# Reading an antibody interface on a Treponema PIN domain

The target is a PIN domain-containing protein from Treponema, possibly one domain of a longer chain. PIN domains are best known as nucleases that cut RNA.

Target sequence: MKPYLSKRIGLSVISEMELLSFPEITASEEQRVRLLINDCTVLFLTENIKNKAVILRRTYKIKLPDAIIAATAIENNLQLVTADREFKQIAELDLIPIKPALS

The binder is an antibody Fv, one heavy and one light variable domain, with each chain numbered sequentially from its first residue.

Starting antibody: VH: EVKLVESGGGLGQPGGSLRLSCATSGFEDDDDNSNWARQPPGKALEWLGFIRDGDRGVTTEYSASVKGRFTISRDNSQGILYLQMNTLRAEDSATYYCARREGGRGHYWGQGTSVTVSS VL: DVLMTQTPLSLPVSLGDQASISCRFSQSELYKNYNFPIEWYLQKSGQSPKLLIYKVSNRDSGVPDRFSGSGSGTDFTLKISRVEAEDLGVYYCFQLFDGKFTFGGGTKLEIK

Predicted starting complex, target first:
Amino acid sequence: MKPYLSKRIGLSVISEMELLSFPEITASEEQRVRLLINDCTVLFLTENIKNKAVILRRTYKIKLPDAIIAATAIENNLQLVTADREFKQIAELDLIPIKPALS
Amino acid sequence: EVKLVESGGGLGQPGGSLRLSCATSGFEDDDDNSNWARQPPGKALEWLGFIRDGDRGVTTEYSASVKGRFTISRDNSQGILYLQMNTLRAEDSATYYCARREGGRGHYWGQGTSVTVSS
Amino acid sequence: DVLMTQTPLSLPVSLGDQASISCRFSQSELYKNYNFPIEWYLQKSGQSPKLLIYKVSNRDSGVPDRFSGSGSGTDFTLKISRVEAEDLGVYYCFQLFDGKFTFGGGTKLEIK
Repeated sequence: MKPYLSKRIGLSVISEMELLSFPEITASEEQRVRLLINDCTVLFLTENIKNKAVILRRTYKIKLPDAIIAATAIENNLQLVTADREFKQIAELDLIPIKPALS
Repeated sequence: EVKLVESGGGLGQPGGSLRLSCATSGFEDDDDNSNWARQPPGKALEWLGFIRDGDRGVTTEYSASVKGRFTISRDNSQGILYLQMNTLRAEDSATYYCARREGGRGHYWGQGTSVTVSS
Repeated sequence: DVLMTQTPLSLPVSLGDQASISCRFSQSELYKNYNFPIEWYLQKSGQSPKLLIYKVSNRDSGVPDRFSGSGSGTDFTLKISRVEAEDLGVYYCFQLFDGKFTFGGGTKLEIK
């Protein structure tokens, strides 16, 4: 194992919005979410991400938030870590599916 | 080793029905698109449709040539993919293949099952 | 609306020749720099299609390095640097757009 690699976790601005807008989120849960977000690099919607999201949505007929999340990962050359199986159909995406032993 | 085996082919009557089955094994994931395609004798391959079972429910897509007549379904308990072929026509005579994508790679195809529709 | 055109329909060669097969589709200007994850297949007589290339340029396991894929936007190419007898058959491109997969019309690689 090579532990000298320092990794920053990227978070799509869409994912940030979804986490903070979850219905009935408690104050304690929101605080924990904000601490996690502070440890991430939030990745915003650029022109290139926008254009790729349009293409992905037309190609795979996926919902717009998912298309933006996928396009963000692809444009930044990042692996996407998710439990959401809707992303598996996206061939351009380097997907790391979450199982109980992964987070 | 991924493996796909089609079965249920045979002789059909115009206007009748036939159900094809596809047994799969060796795939790491049941969530990816499961596809049917066909090839009439001496002609090009034609994609027919897929089924995908995702977290937001089951999604199906069909080519225009079969939409409304053919139905793709899956028995998750047995890992079997089905193609229900209704309102058969002579032009449905073909070898039928099933296929799935594996692990971020491309699609792998079975050996096919033959369907002949005659009057 | 997507029209996928595979050329040539028939490609006669001598063994040892280079071969080039093209797959194009009509699409809006938006896609001109996009790398659709196109796949290439070889179907030998009496057999099912076998995967050669996925995601434009990645060879499947066991596929010889004389096969290469390239392209972007609306134009994609499969090349065979030195044709061998085992390479003969019908080649297909295959891709997803607008929620549906489409095969190209096929290219028969044959002697002569």

The site combines a helix (Asn51 to Thr59), the loop after it (Tyr60 to Lys63), and a second stretch from Asp84 to Pro97. In the starting model, the heavy chain covers the charged part of that stretch, around Arg85, Glu86 and Lys88. The light chain covers the helix, around Ile55 and Thr59, and reaches Ala91 and Glu92.

Structures and outcomes alike are computed, not measured: each verdict on binding is a prediction resting on a score of the modelled interface. Each variant is compared with the parent sequence, meaning the best design so far.

## Heavy R52D + D55E, light G99I

What happens when two charged CDR-H2 residues change, by R52D + D55E, alongside G99I in light CDR-L3?

Result: The variant comes out far behind in the prediction, and the parent sequence stays. In the parent, heavy Arg52 forms a salt bridge with target Glu86, heavy Asp55 forms one with target Arg85, and light Gly99 shares a backbone hydrogen bond with target Thr59. The variant's model is too uncertain to show what replaces them. Charge may contribute, since Asp52 would bring a negative group towards Glu86, but the three mutations can't be separated.

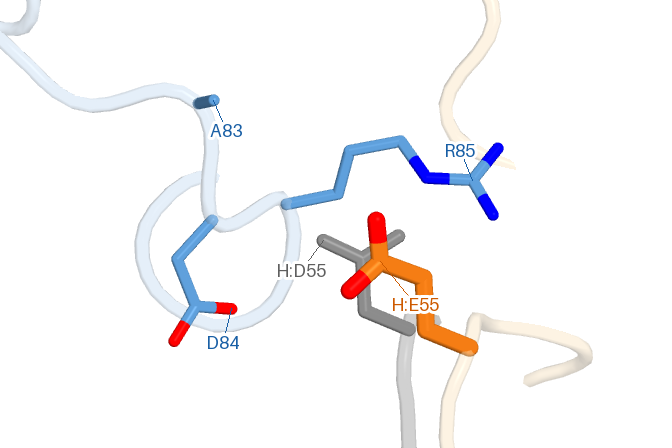
Heavy D55E laid onto the earlier design's pose, old side chain gray and new one orange, near target Ala83, Asp84 and Arg85 in blue. In every panel, a dashed line is a polar contact in that particular model; some don't hold up in repeat predictions, and the text doesn't count them.

## Heavy R52K + D53G + R56K

Is positive charge alone enough in CDR-H2? R52K and R56K both keep it, while D53G removes a side chain between them.

Result: Computed binding goes down, and the parent sequence is kept. Lys52 hydrogen-bonds to target Gln89 and the backbone of Tyr60, but the salt bridge to Glu86 is gone. Arg56 had paired with target Asp66 and Asp84; Lys56 instead rests against Lys63, a like charge. Heavy Asp55, though unmutated, also loses its contacts with Arg85. The likeliest reason is the loss of these opposite-charge pairs.

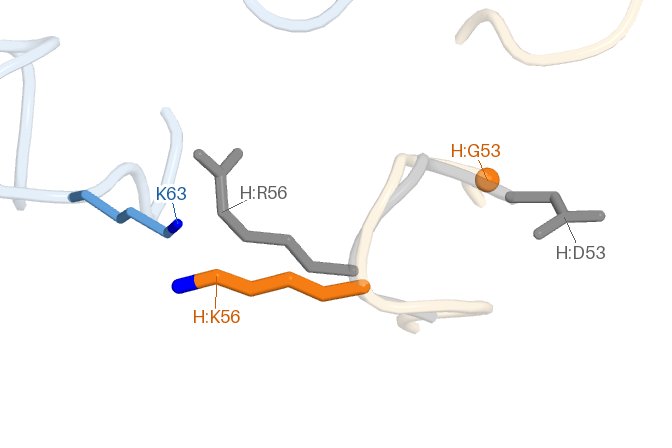
Heavy R56K and D53G, with the old binder laid onto the new pose, near target Lys63.

## Heavy R52Y + R56Y + R101F

Can aromatic rings stand in for arginines at three heavy-chain positions, through R52Y + R56Y in CDR-H2 and R101F in CDR-H3?

Result: The predicted effect is negative, and nothing carries forward. The parent's Arg52 and Arg56 form salt bridges with target acids, and Arg101 hydrogen-bonds to the backbone of Lys88. The new contacts can't be read reliably from the model. Still, neither Tyr nor Phe carries a charge to replace those salt bridges, which plausibly explains part of the drop.

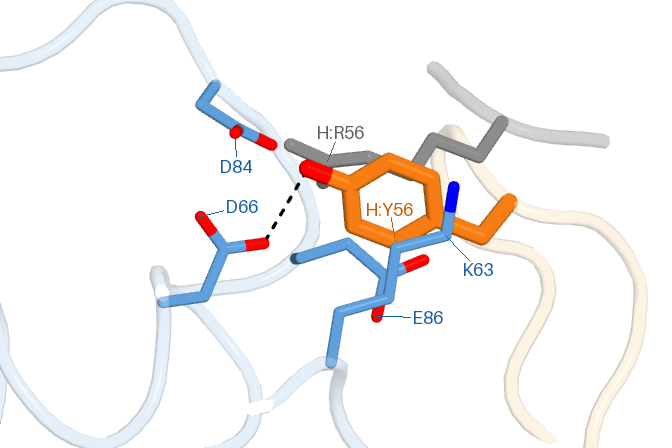
Heavy R56Y near target Lys63, Asp66, Asp84 and Glu86.

## Heavy N33D, light Y34T + L96F

How does the interface respond to N33D in heavy CDR-H1, combined with Y34T in light CDR-L1 and L96F in light CDR-L3?

Result: This variant is predicted to be strongly deleterious, so the parent sequence stands. Heavy Asn33 has no lasting contact with the target to lose. Light Tyr34 lies against target Ile55 and Glu92 and hydrogen-bonds to Glu92, while light Leu96 sits on Thr59 and Tyr60. No dependable placement exists for the new residues. Thr34 may simply be too small to cover what Tyr covered, though Phe96 could share the blame.

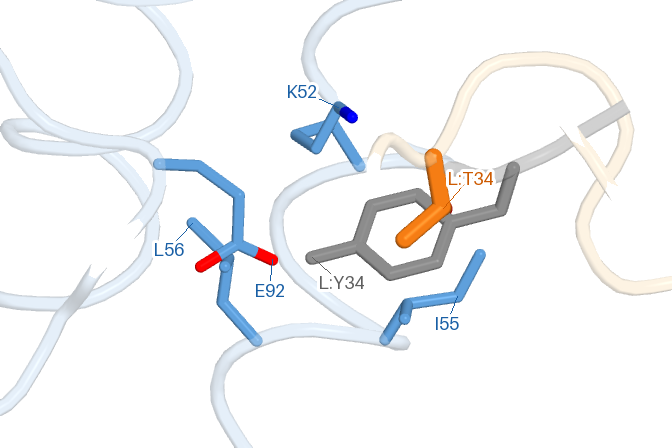
Light Y34T near target Lys52, Ile55, Leu56 and Glu92.

## Light L30T + G99R

What if light CDR-L1 gets a smaller, more polar residue through L30T, while G99R gives CDR-L3 a long side chain?

Result: The variant comes out ahead in the prediction, and both mutations are carried forward. Thr30 touches only Ile55, where Leu30 also met target Asn51 and Val54. Arg99 keeps the backbone hydrogen bond to Thr59 and adds contact with Tyr60 and Lys61. That extra reach is a plausible source of the gain, although the pair was modelled together and heavy Arg52 and Arg101 also pick up contacts.

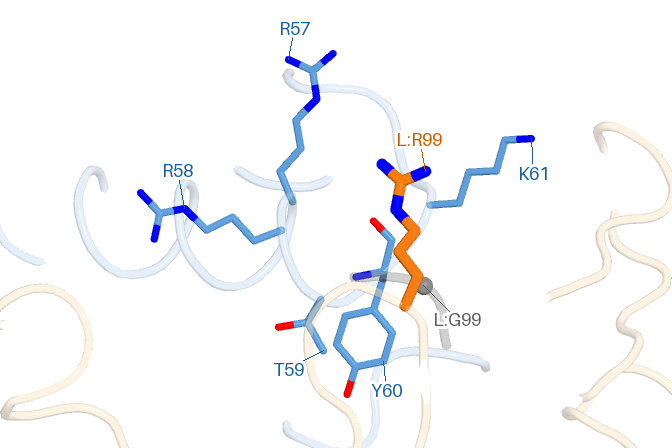
Light G99R near target Arg57, Arg58, Thr59, Tyr60 and Lys61.

## Heavy D31L + R52K + R56V

Does the heavy chain need its charges now that the light chain has changed? D31L and R56V remove two, and R52K keeps one in another form.

Result: Computed binding falls, and the parent sequence remains. Asp31 had formed salt bridges with target Arg85 and Lys88; Leu31 has no stable contact. Lys52 stays near Gln89 but loses Glu86, and Val56 only grazes Glu86. Uncharged side chains can't form the missing salt bridges, which likely explains much of the decline.

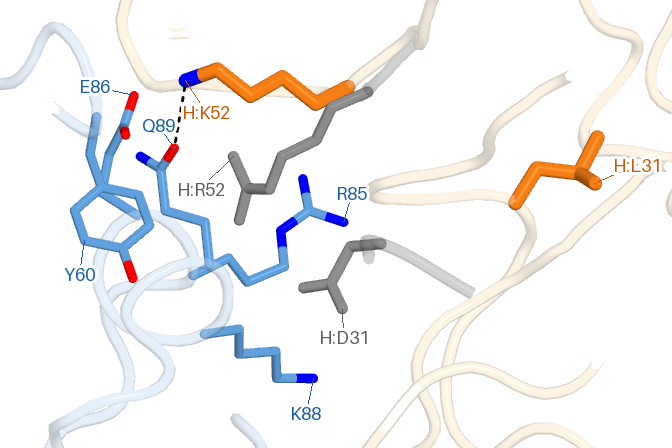
Heavy R52K and D31L near target Tyr60, Arg85, Glu86, Lys88 and Gln89.

## Light L96I + R99G

What does light CDR-L3 lose or gain when R99G restores the original glycine and L96I reshapes its neighbour?

Result: The variant lands behind the parent sequence in the prediction, so Arg99 and Leu96 stay. Gly99 retains the backbone hydrogen bond to Thr59 but gives up Tyr60 and Lys61, and Ile96 touches Tyr60 without Thr59. Less side-chain coverage of this loop fits the drop. Heavy Asp31 also loses its salt bridges, however, so the cause isn't purely local.

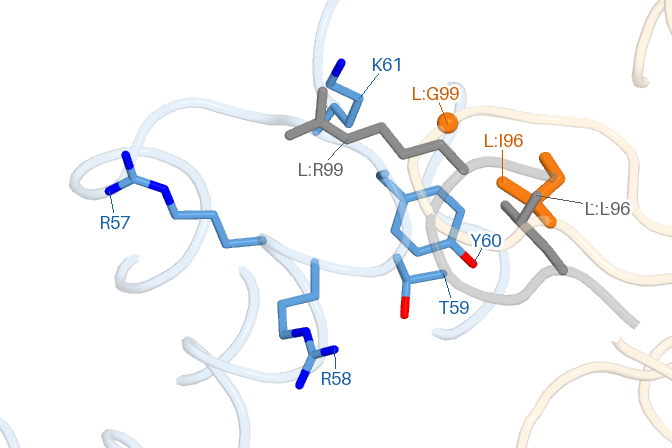
Light R99G and L96I near target Arg57, Arg58, Thr59, Tyr60 and Lys61.

## Heavy D55F + R101E

Can the heavy chain absorb an aromatic ring at D55F in CDR-H2 and a reversed charge at R101E in CDR-H3?

Result: The prediction puts it far behind, and the parent sequence holds. Asp55 forms a salt bridge with target Arg85, and Arg101 hydrogen-bonds to the backbone of Lys88 while resting on Ala91. The variant's own contacts are too poorly defined to interpret. Phe55 has no charge to offer Arg85, one probable cost among the two changes.

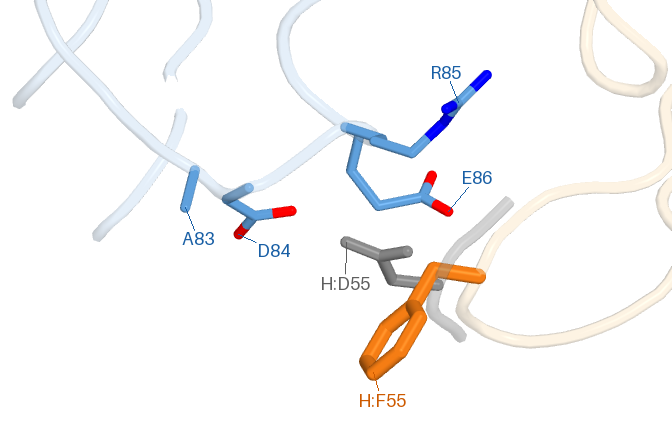
Heavy D55F near target Ala83, Asp84, Arg85 and Glu86.

## Light T30A + Y31M + D98H

How much do the light-chain residues around the helix matter? T30A and Y31M alter CDR-L1, and D98H alters CDR-L3.

Result: The predicted effect is negative, and none of the three is kept. Ala30 makes only slight contact with target Ile55, where Thr30 sat firmly against it. Met31 still covers Ile55, and residue 98 stays at the fringe of Arg58 and Thr59 either way. The smaller side chain at 30 may account for some of the loss; the contacts explain little more.

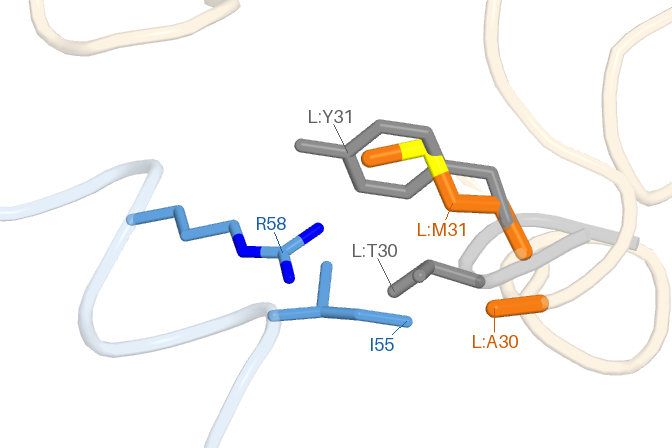
Light Y31M and T30A near target Ile55 and Arg58.

## Heavy D31E, light Y34N + D98E

Are there gentler swaps the interface accepts? D31E and D98E preserve negative charge, while Y34N trades a ring for a small polar group.

Result: The combination is predicted to be roughly neutral, so the parent sequence is retained. Glu31 keeps its salt bridge with target Arg85 but not the one with Lys88. Asn34 loses Glu92, yet hydrogen-bonds to Lys52 and still touches Ile55. Those surviving polar and charged contacts may be why computed binding holds steady.

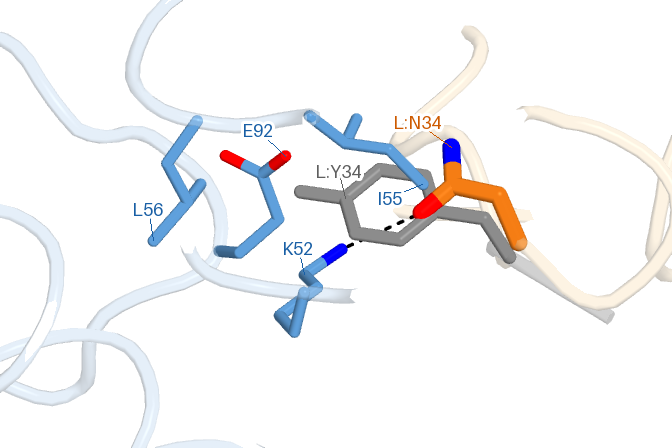
Light Y34N near target Lys52, Ile55, Leu56 and Glu92.

## Light Y34K + K55M + R99H

What if light position 34 becomes positive through Y34K, while K55M in CDR-L2 and R99H in CDR-L3 each replace a basic residue?

Result: Computed binding goes down sharply, and the parent sequence survives. Tyr34 touches target Lys52, Ile55 and Glu92; Lys55 merely brushes Ala91; Arg99 covers Tyr60 and Lys61. The model doesn't settle where the replacements go. A lysine at 34 would sit near Lys52, so like-charge repulsion is one possible penalty.

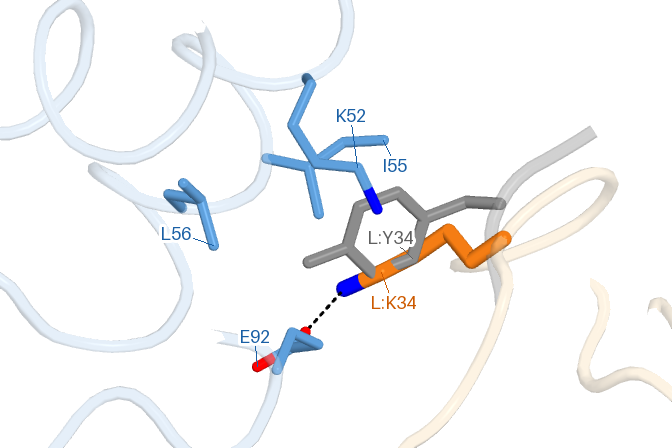
Light Y34K near target Lys52, Ile55, Leu56 and Glu92.

## Heavy T59S, light Y34A + P37R

Can CDR-L1 tolerate both a trimmed side chain, Y34A, and a bulky charged one, P37R, with the mild T59S in heavy CDR-H2?

Result: The variant is predicted to be highly deleterious and is not adopted. Heavy Thr59 has only marginal contact with target Lys61. Light Tyr34 and Pro37 together cover Ile55, Ala91 and Glu92, and the model gives no clear view of what follows. Ala34 has neither the size nor the polar group of Tyr34, a likely loss, though Arg37 may matter as much.

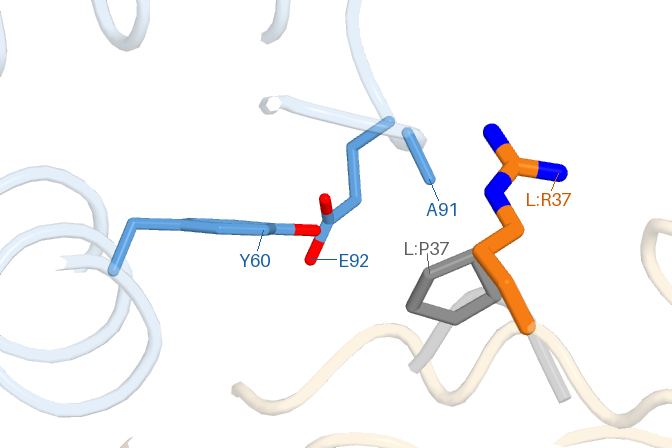
Light P37R near target Tyr60, Ala91 and Glu92.

## Light T30L + L96P + D98E

What comes of returning light position 30 to its original leucine with T30L, while L96P and D98E alter CDR-L3?

Result: This one comes out ahead, and all three mutations join the parent sequence. Leu30 touches target Asn51 as well as Ile55, a small gain that fits its larger side chain. Pro96 keeps the same neighbours as Leu96, Thr59 and Tyr60, and Glu98 stays at the edge as Asp98 did. The contacts alone don't fully explain the improvement.

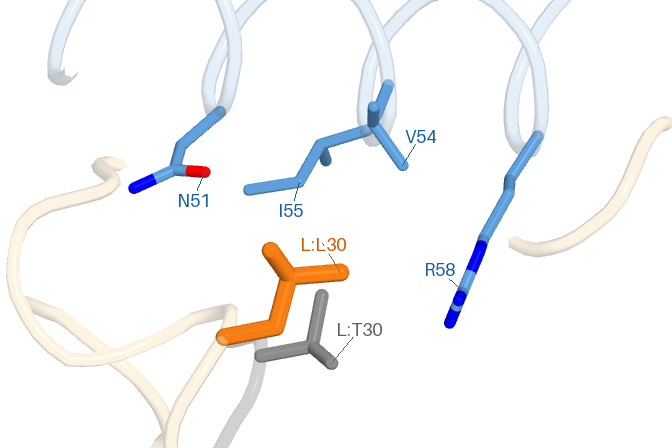
Light T30L near target Asn51, Val54, Ile55 and Arg58.

## Light N33Y + K55W + E98W

Would more aromatic surface help the light chain, with N33Y in CDR-L1, K55W in CDR-L2 and E98W in CDR-L3?

Result: The variant falls far behind in the prediction, leaving the parent sequence in place. Asn33 makes a backbone hydrogen bond to target Lys52, while Lys55 and Glu98 sit at the margins. The new arrangement is not modelled with any certainty. Three large rings may be too bulky for these positions, but which one does the harm is unknown.

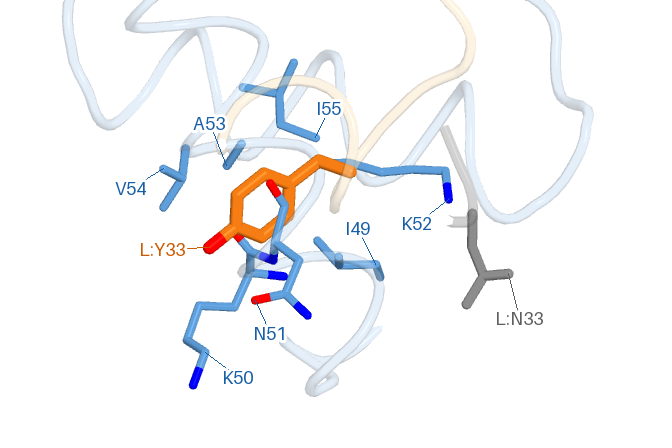
Light N33Y laid onto the earlier design's pose, near target residues Ile49 to Ile55.

## Heavy G103I + G104N, light F101Y

Can CDR-H3 do more if two glycines gain side chains, through G103I + G104N, with F101Y in light CDR-L3?

Result: The predicted effect is positive, and all three mutations are carried forward. Neither glycine had a steady contact. Ile103 now lies against target Lys88 and Leu95, and Asn104 meets Asp94 and Leu95 while hydrogen-bonding to the Leu95 backbone. Light residue 101 stays clear of the target before and after. New nonpolar and polar contacts plausibly drive the gain, helped perhaps by light Lys55, which now hydrogen-bonds to the Leu93 backbone.

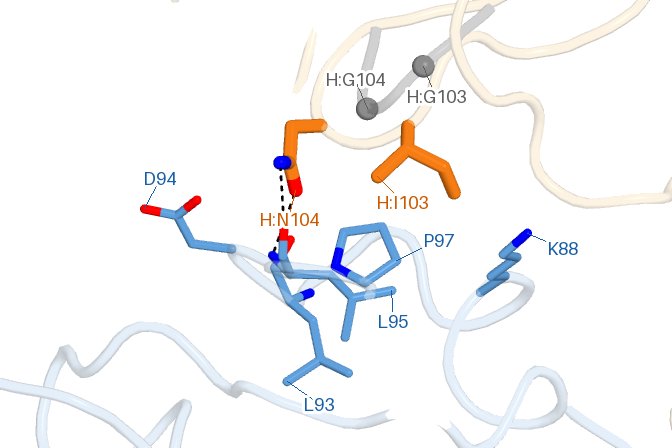
Heavy G104N and G103I near target Lys88, Leu93, Asp94, Leu95 and Pro97.

## The overall best design

The last variant is the overall best, and it is predicted to be far ahead of the starting antibody. It differs by heavy G103I + G104N and light L96P + D98E + G99R + F101Y; light position 30 is leucine again.

Final antibody: VH: EVKLVESGGGLGQPGGSLRLSCATSGFEDDDDNSNWARQPPGKALEWLGFIRDGDRGVTTEYSASVKGRFTISRDNSQGILYLQMNTLRAEDSATYYCARREINRGHYWGQGTSVTVSS VL: DVLMTQTPLSLPVSLGDQASISCRFSQSELYKNYNFPIEWYLQKSGQSPKLLIYKVSNRDSGVPDRFSGSGSGTDFTLKISRVEAEDLGVYYCFQPFERKYTFGGGTKLEIK

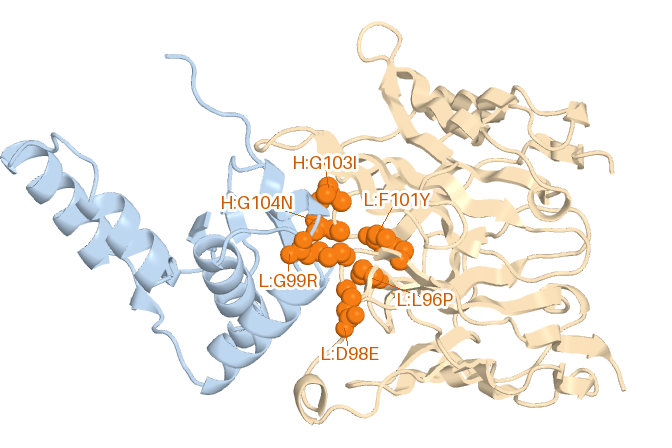
The whole final complex, target pale blue and binder pale orange, with side chains that differ from the start as orange spheres.

## What this target wants from a binder

The predictions favor a heavy chain that matches charge around Arg85, Glu86 and Lys88. Arg52, Asp55 and Arg56 anchor it: every variant that replaced any of them fell behind, even with Lys at 52 or 56, or Glu at 55. Those mutations always came in company, so their separate costs are unknown. Position 31 favors an acid; Glu was tolerated in a neutral variant, while Leu appeared in a losing one.

On the light chain, position 30 favors a side chain that rests on Ile55. Leu and Thr both appear in improved designs, Ala in a weaker one. Tyr34 suits its mixed surroundings of Lys52, Ile55 and Glu92; Asn was tolerated, whereas Thr, Lys and Ala all appeared in variants far behind. In CDR-L3, Pro96 and a long Arg99 over Tyr60 and Lys61 are favored, though neither was tested alone.

CDR-H3 is best used to reach Leu95, with a nonpolar residue at 103 and a polar one at 104. What to avoid, with the same caution about combined edits, is uncharged residues in the heavy chain's charged patch, an acid facing Glu86, and large aromatics at light positions 33, 55 and 98.